Engineer: The target is a bacterial putative excinuclease ABC, C subunit: MPRRCATRNDLMKPGYVYIMTNKNNTTLYVGVTSDLERRVKEHKSKKDPKSFTARYNLNKLVYHEAHQMIGDAIAREKQLKAGNRAKKMALIESINPEWQDLIIGDE

The starting antibody Fv, numbered sequentially along each chain, is: VH: QVQLVQSGAEVKKPGSSVKVSCKASGGTSIAPLMHWVRQAPGQGLEWIGRINLNSGRTNYNQKFKGRATITADKSTSTAYMELSSLRSEDTAVYYCARIDLLYGGALAYWGQGTLVTVSS VL: QIQLTQSPSSLSASVGDRVTITCSASSSIYAVYWYQQKPGKAPKAWIYYNKMLQSGVPSRFSGSGSGTDYTLTISSLQPEDFATYYCQQTTKYSSTFGGGTKVEIK

Predicted complex (target, then binder):
């Protein structure tokens, strides 16, 4: 049996959509990942210094949502990126009205 | 993993106050919001308010403004909801509930509920 | 303060029926959340962000909507779907639940 196309199987793993911002909440970055804790640590440590989040000091995680399938998270991330700032602010404020840095993991 | 354990059932007279506790344990990183929701017998869910467990900041349903007080004790990971000037229509199950930030803003974790009965 | 009106307040349907319940907001919102509650139990989160199923929710459930009008649909009703369903919205100042829709199986 030939090796299966992995497209559907690759899309069945969980995915996360998230929003990073700077200290003053002026710049918003929408991202998607299969591993939220690792990805947020990479942003905060500036693992890629050329990235948008490193260049603009977007070190604060202010929003995230989970999806059962990463394909749905990718589609959602595109939808949020296309939306205006007011829509993103409404989503953030629905769960995090004080724009606190959200902590992920066992801390 | 997240557990919300509430204080036991109470029977109160009209005009008195009740204070329901909710102790949080387990869970991880975050989401400092604790919500309070009630449900009268045979009726729907009614949001009372919420507290940010880190900052102490509260927001209330306008219906309960002046009667509901939500507080927290960070040292014991416990939130409290006090409702004063009780009436018979305040008879309800009172729930604490917590947002699961990994699944957006849904109230994914609920306490077992505290029945408060207000009768003369 | 945003009010949510659910309709119908109750319904009876047969196993296999398609069931649709609605949640209408008094002003435009960005998302609703849906909860399932069985008698004597706390509510369970069911659908988040209008259409995303919580873990363990069967694929016969779906959600849709935008602006002021939102729906939850059960494509083929099963006996275990007997419950009351609530919608919810949240702003930075407050949250509101709809009045609920009781689904009874004939």
């Amino acid at each position: 049996m030939p090796r299966r196309c992995a497209t559907r199987n690759d899309l069945m793993k969980p995915g996360y959509v998230y929003i990073m911002t700077n200290k003053n909440n002026t710049t918003l970055y929408v991202g998607v990942t299969s591993d939220l804790e690792r990805r947020v640590k990479e942003h905060k440590s500036k693992k890629d210094p050329k990235s948008f989040t490193a260049r603009y000091n977007l070190n604060k995680l202010v929003y995230h949502e989970a999806h059962q399938m990463i394909g749905d998270a990718i589609a959602r991330e595109k939808q949020l990126k296309a939306g205006n700032r007011a829509k993103k602010m409404a989503l953030i404020e629905s769960i995090n009205p004080e724009w606190q840095d959200l902590i992920i993991g066992d801390e | 993993q997240v557990q919300l354990v509430q204080s036991g059932a109470e029977v109160k007279k009209p005009g008195s106050s009740v204070k329901v506790s909710c102790k949080a344990s387990g869970g991880t990183s975050i989401a400092p919001l604790m919500h309070w929701v009630r449900q009268a017998p045979g009726q729907g869910l009614e949001w009372i308010g919420r507290i940010n467990l880190n900052s102490g900041r509260t927001n209330y349903n306008q219906k309960f403004k002046g009667r509901a007080t939500i507080t927290a004790d960070k040292s014991t990971s416990t939130a409290y909801m006090e409702l004063s000037s009780l009436r018979s229509e305040d008879t309800a199950v009172y729930y604490c509930a917590r947002i699961d930030l990994l699944y957006g803003g849904a109230l994914a974790y609920w306490g077992q509920g505290t029945l408060v009965t207000v009768s003369s | 303060q945003i009010q949510l009106t659910q309709s119908p307040s109750s319904l009876s349907a047969s196993v296999g029926d398609r069931v649709t319940i609605t949640c209408s907001a008094s002003s435009s919102i960005y998302a609703v959340y849906w909860y399932q509650q069985k008698p004597g139990k706390a509510p369970k989160a069911w659908i988040y962000y209008n259409k995303m199923l919580q873990s363990g929710v069967p694929s016969r459930f779906s959600g849709s909507g935008s602006g002021t009008d939102y729906t939850l649909t059960i494509s083929s009703l099963q006996p275990e779907d007997f419950a009351t369903y609530y919608c919810q919205q949240t702003t930075k100042y407050s949250s509101t639940f709809g009045g609920g829709t009781k689904v009874e199986i004939k």

Analyst: Every complex discussed here is a computed model, and every outcome is a prediction rather than a measurement.

Engineer: What does light-chain Met52Gln do?

Analyst: It is predicted to be tolerated, and the starting design remains the incumbent. Methionine rests against target His67, while the more polar glutamine only grazes it, suggesting that this contact contributes little.

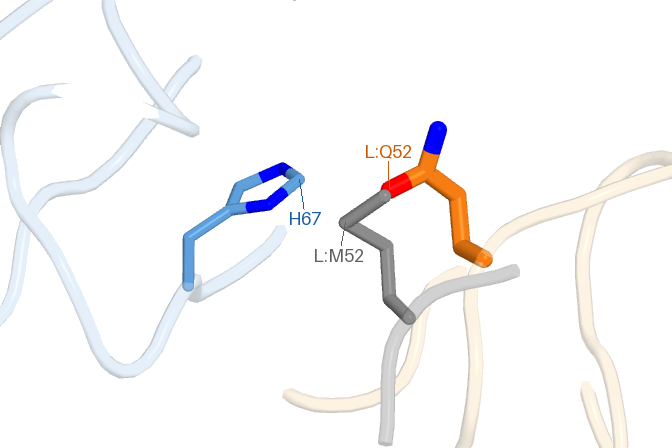
Light-chain Met52Gln is shown beside target His67, with the old side chain gray, the new one orange and the target blue. Dashes in these pictures mark polar contacts in a single prediction; the text follows the consensus of the predictions, so the two can differ.

Engineer: How about heavy-chain Asn52His with Tyr103Leu?

Analyst: The pair is predicted to bind more weakly. Asn52 hydrogen-bonds to target Glu98 and Gln100, whereas histidine merely lies against Glu98. Leucine also gives up the tyrosine's contact with target Ala66. Either loss could be responsible.

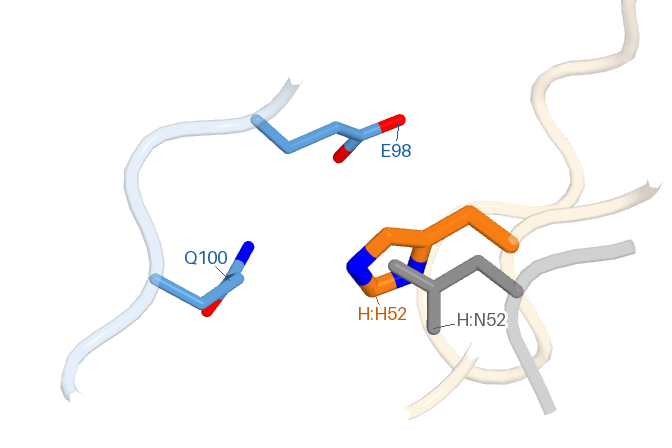
Heavy-chain Asn52His is shown with target Glu98 and Gln100.

Engineer: And light-chain Thr91His?

Analyst: The predicted effect is strongly negative. Threonine only brushes target Glu93, yet with histidine the antibody cannot be placed reliably. That faint contact does not explain the result; perhaps the larger ring disturbs its own loop.

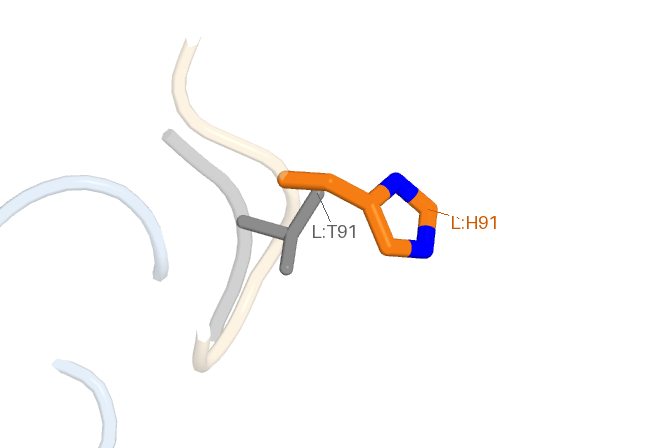
Light-chain Thr91His is shown with no target residue close enough to draw.

Engineer: What happens with heavy-chain Ser29Phe?

Analyst: Predicted binding is about level, so the incumbent stays. Serine skims target Ile103, Ile104 and Gly105, while phenylalanine settles against target His64 and Ile104. Heavy-chain Tyr103 loses target Ala66, which may offset the added packing.

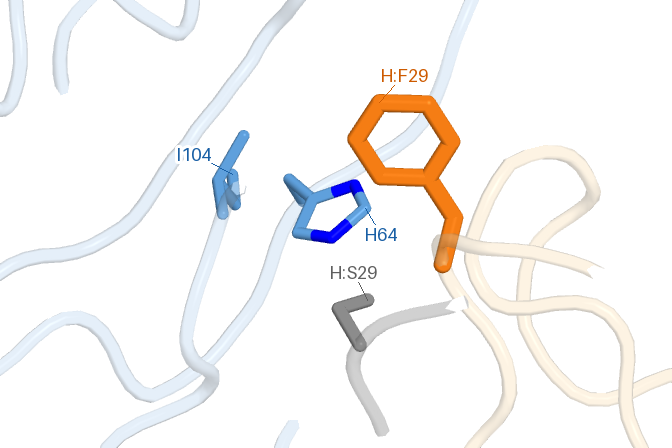
Heavy-chain Ser29Phe appears with target His64 and Ile104, the old binder overlaid on the new pose.

Engineer: What about heavy-chain Pro32Ser and Gly105Arg with light-chain Ser55Asp?

Analyst: This variant is far less likely to bind, by the model, and has no dependable placement. The original residues lightly touch target Gln100, Ile95 and Gln68, respectively. Replacing proline and glycine could reshape the loops, but no single cause is isolated.

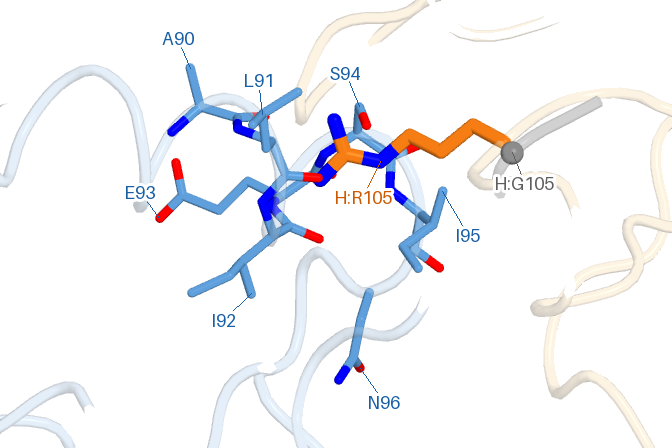
Heavy-chain Gly105Arg is overlaid on the earlier pose, beside target Ala90 through Asn96.

Engineer: How does heavy-chain Thr28Asn fare?

Analyst: It is neutral in silico and is not kept. Threonine sits against target Gly105 and Asp106; asparagine just reaches Gly105 and Glu107. Heavy-chain Tyr103 also leaves target Ala66, so these contacts seem dispensable here.

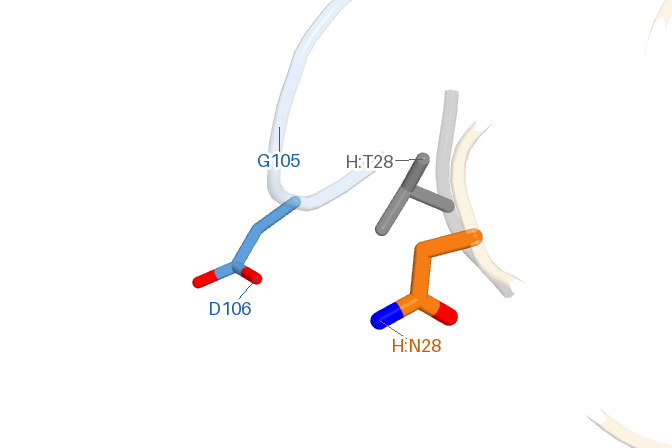
Heavy-chain Thr28Asn is shown with target Gly105 and Asp106.

Engineer: And heavy-chain Leu101Tyr with light-chain Thr91Tyr and Lys92Tyr?

Analyst: They are predicted to be severely damaging, leaving no credible complex. Heavy-chain Leu101 nestles among target His64, Ile95 and Leu102, its backbone hydrogen-bonding to His64. Light-chain Lys92 lies against target Glu93 and Pro97, and Thr91 grazes that glutamate. The bulky rings may not fit, though their effects cannot be separated.

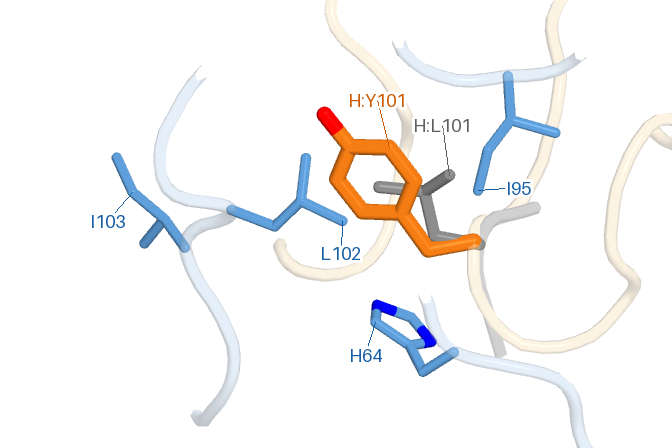
Heavy-chain Leu101Tyr is shown among target His64, Ile95, Leu102 and Ile103.

Engineer: What does heavy-chain Leu102Asn do?

Analyst: It is predicted to bind more tightly and becomes the incumbent. Leucine contacts target Tyr16 and His64 and shares a backbone hydrogen bond with Ala66; asparagine simply rests on Ala66. Heavy-chain Leu101 also loses its bond to target His64, and heavy-chain Tyr103 its Ala66 contact. These losses do not explain the gain, though a polar side chain may suit this loop position better.

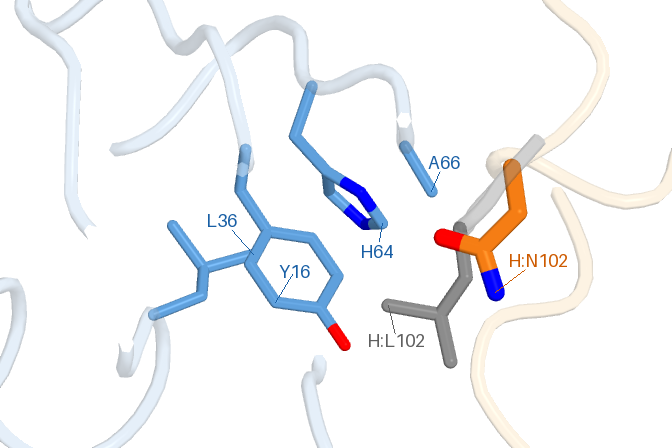
Heavy-chain Leu102Asn is shown with target Tyr16, Leu36, His64 and Ala66.

Engineer: How about heavy-chain Ala31Asn and Asp100Ser with light-chain Ala31Ile?

Analyst: The combination is predicted to be advantageous, and all three carry forward. The old residues make little or no contact. Now heavy-chain Asn31 hydrogen-bonds to the backbone of target Ile95, heavy-chain Ser100 bonds to target Glu107, and light-chain Ile31 meets the hydrophobic target Leu91. Heavy-chain Thr28 and Ser29 also gain bonds to the target backbone at Asp106 and Ile103. Removing aspartate's charge may let the target's acidic tail approach, but no substitution can take sole credit.

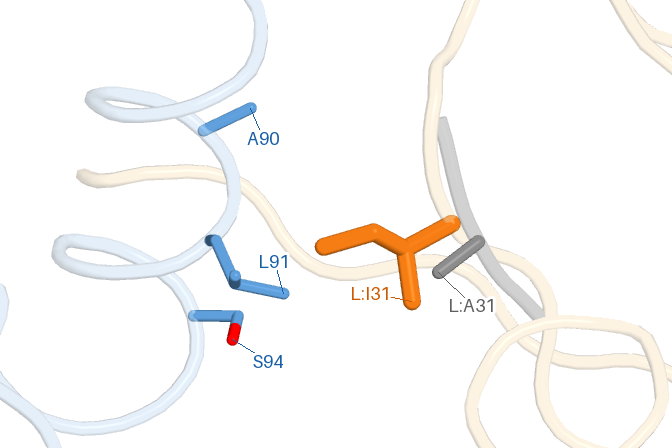
Light-chain Ala31Ile is shown with target Ala90, Leu91 and Ser94.

Engineer: What does light-chain Met52Gln do in this background?

Analyst: It is again predicted to be tolerated, and is not adopted. Both side chains only skim target His67. Heavy-chain Ser29 loses its bond to the backbone of target Ile103, apparently at little cost.

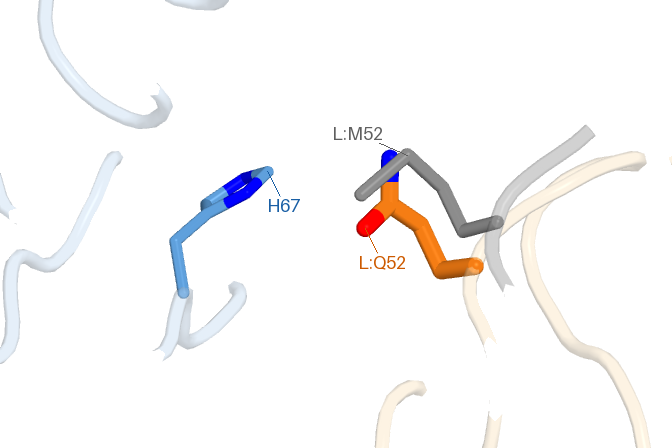
Light-chain Met52Gln is shown beside target His67.

Engineer: And heavy-chain Ile30Thr and Tyr103Arg with light-chain Thr91Ile?

Analyst: This variant greatly underperforms in silico. Heavy-chain residue 30 moves from target Glu107 to Ile103, while neither the arginine nor the new isoleucine holds a contact. Heavy-chain Asn102 gains bonds to target His64 and Ala66, but heavy-chain Thr28 and Ser29 lose their recently gained bonds. A looser hold on the tail may matter, as may replacing light-chain Thr91.

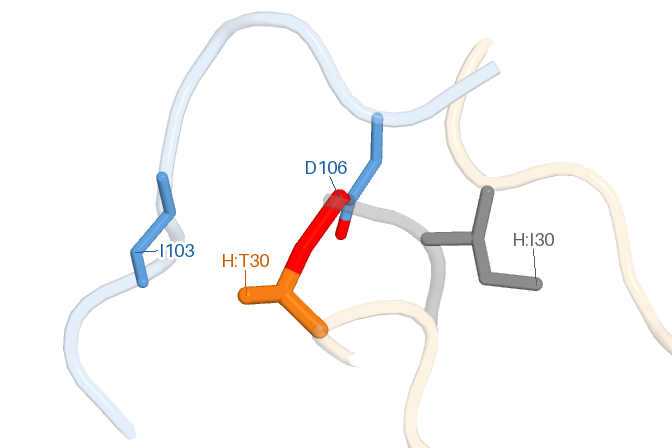
Heavy-chain Ile30Thr appears with target Ile103 and Asp106, the old binder overlaid on the new pose.

Engineer: What about heavy-chain Ser29Tyr with Leu101Asn?

Analyst: Predicted binding is essentially unchanged, so the incumbent stands. Tyrosine replaces serine's hydrogen bond to target Ile103 with packing. Asparagine gives up leucine's contact with target Ile95 but hydrogen-bonds to His64. Backbone bonds to target Asp106 and Glu107 persist, and the exchanges may balance.

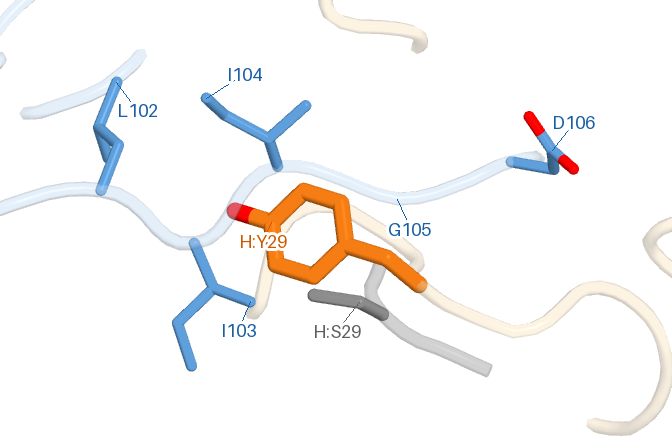
Heavy-chain Ser29Tyr is shown along target Leu102 through Asp106.

Engineer: How does heavy-chain Leu33Val fare with light-chain Tyr33Arg and Tyr48Phe?

Analyst: The variant is predicted to bind much more weakly, in a different pose. The shorter valine loses leucine's packing against target Pro97, and arginine loses tyrosine's hydrogen bond to target Ser94. Light-chain residue 48 brushes target Ala66 either way. The lost contacts may help orient the antibody.

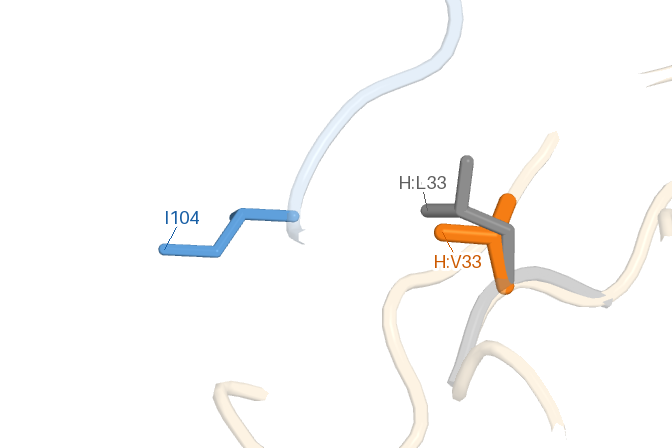
Heavy-chain Leu33Val appears with target Ile104, the old binder overlaid on the new pose.

Engineer: And heavy-chain Leu101Asn with Tyr103Arg?

Analyst: The predicted effect is positive, making this the incumbent. In a shifted pose, Asn101 trades packing against target His64 and Ile95 for target Leu102. Its backbone keeps the bond to target Glu107 and adds one to His64, while its amide bonds to the backbone of target Ile103, which leucine's side chain cannot do. Heavy-chain Asn102 gains a bond to target Gly105, although heavy-chain Ser29 and Asn31 lose theirs to target Ile103 and Ile95. Arginine, like the tyrosine, has no stable contact. Both substitutions appear in earlier variants without a gain, so the benefit seems to depend on context.

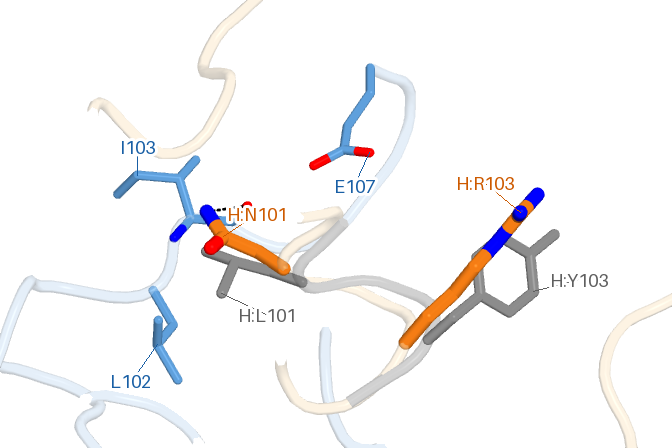
Heavy-chain Leu101Asn and Tyr103Arg appear with target Leu102, Ile103 and Glu107, the old binder overlaid on the new pose.

Engineer: What about heavy-chain Gly27Ala and Tyr109Ile with light-chain Tyr30Asn?

Analyst: They are predicted to be highly damaging, and the antibody sits differently. Target Glu107 loses its hydrogen bond from heavy-chain Tyr109, which isoleucine cannot replace, and its slight contact with the glycine. Light-chain residue 30 keeps target Ala90 but exchanges Leu91 for Ala86 and Lys87. Either tyrosine could be an anchor.

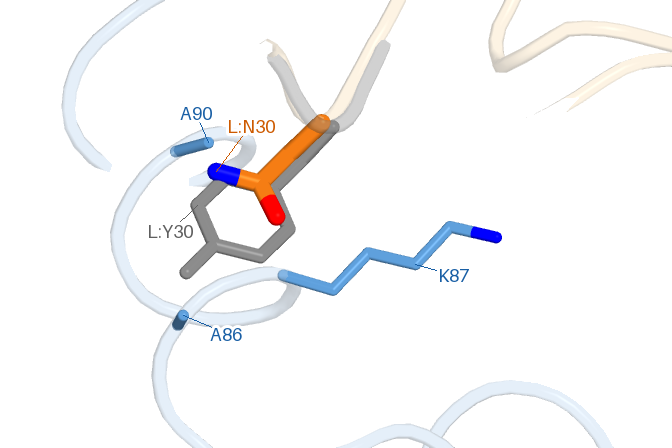
Light-chain Tyr30Asn appears with target Ala86, Lys87 and Ala90, the old binder overlaid on the new pose.

Engineer: How about heavy-chain Asn101Leu with light-chain Tyr30Asp?

Analyst: Binding is much less likely, by the model. The pose shifts, and leucine regains target Ile95 but lacks the bonds to His64 and Ile103. Aspartate abandons the tyrosine's packing against target Ala90 and Leu91 and scarcely reaches Lys87. A charge probably suits that nonpolar patch poorly, though the reversion may also contribute.

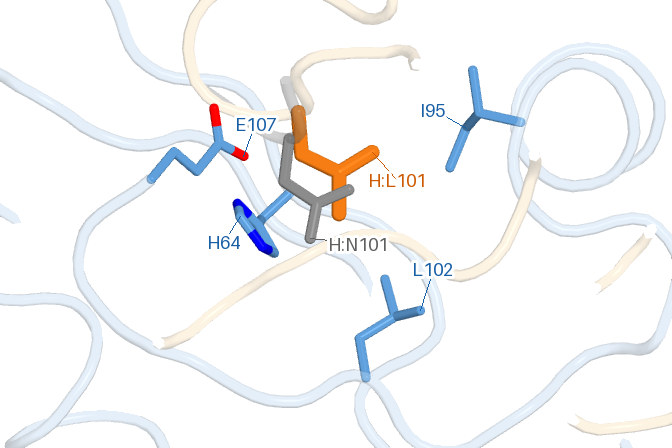
Heavy-chain Asn101Leu appears with target His64, Ile95, Leu102 and Glu107, the old binder overlaid on the new pose.

Engineer: And heavy-chain Ile30Asn, Arg57Asn and Gly104Trp?

Analyst: The variant underperforms by a wide margin in silico. Residue 30 leaves target Glu107 to bond with Gly105, and arginine's salt bridge to target Glu98 becomes a hydrogen bond from a neutral amide. Where glycine makes only glancing contact, tryptophan spreads across target Glu65, Ala66 and His67. That added surface seemingly cannot compensate for the lost charge pairing or shifted pose.

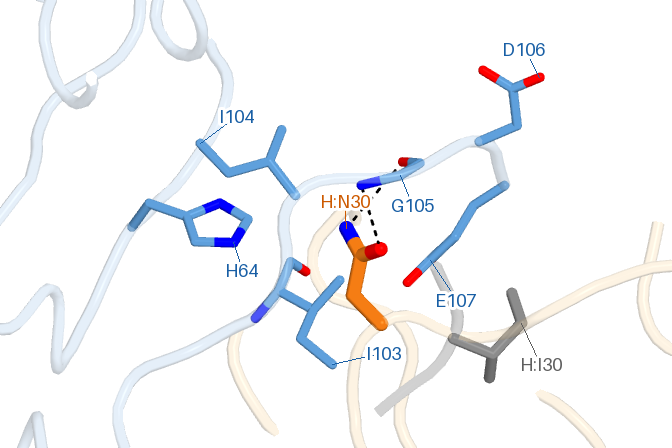
Heavy-chain Ile30Asn appears with target His64 and Ile103 through Glu107, the old binder overlaid on the new pose.

Engineer: What does light-chain Thr90Tyr do?

Analyst: It is predicted to bind more weakly. Threonine fits against target Ser94 and Pro97, while tyrosine keeps only Ser94. Its bulk probably drives the accompanying shift, in which heavy-chain Ser29, Ile30 and Pro32 lose target Ile103, Glu107 and Gln100, despite new contacts at target Ile95 and Glu98.

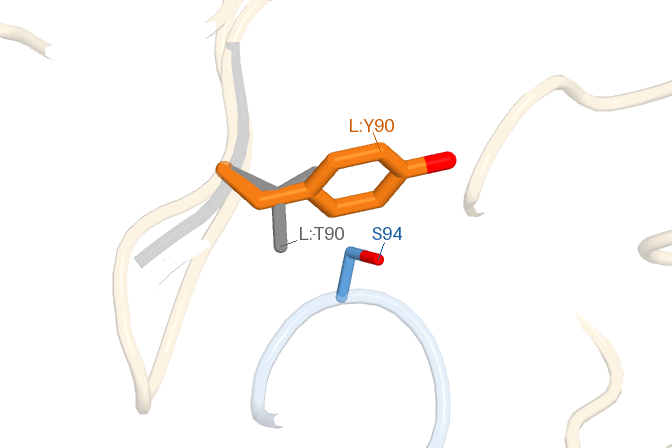
Light-chain Thr90Tyr appears with target Ser94, the old binder overlaid on the new pose.

Engineer: Which design is best overall?

Analyst: The incumbent, carrying heavy-chain Ala31Asn, Asp100Ser, Leu101Asn, Leu102Asn and Tyr103Arg with light-chain Ala31Ile. It far outperforms the start in silico, with a confidently modelled interface.

Its sequence is: VH: QVQLVQSGAEVKKPGSSVKVSCKASGGTSINPLMHWVRQAPGQGLEWIGRINLNSGRTNYNQKFKGRATITADKSTSTAYMELSSLRSEDTAVYYCARISNNRGGALAYWGQGTLVTVSS VL: QIQLTQSPSSLSASVGDRVTITCSASSSIYIVYWYQQKPGKAPKAWIYYNKMLQSGVPSRFSGSGSGTDYTLTISSLQPEDFATYYCQQTTKYSSTFGGGTKVEIK

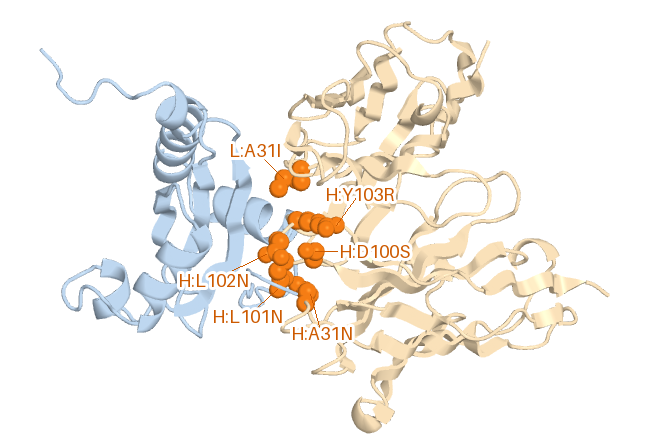
The whole final complex shows the target in pale blue, the binder in pale orange and the changed side chains as orange spheres.

Engineer: What does this target want from a binder?

Analyst: The predictions favor hydrogen-bonding partners along the target's tail, from Ile103 to Glu107. Small polar side chains at heavy-chain positions 100 to 102 supply them, supported by heavy-chain Thr28 and Tyr109. Target Glu98 pairs with the positive charge of heavy-chain Arg57 and the amide of Asn52, while heavy-chain Leu33 covers target Pro97.

On the target helix, from Ala90 to Ile95, they favor aromatic and hydrophobic side chains: light-chain Tyr30, Ile31, Tyr33 and Tyr49, the last also bonding to target His64.

They disfavor bulky rings in place of light-chain Thr90 and Thr91. With less certainty, since those substitutions come in groups, they also disfavor enlarging heavy-chain Gly104 or Gly105, or giving up heavy-chain Ile30, Arg57 or Tyr109, or light-chain Tyr30 or Tyr33.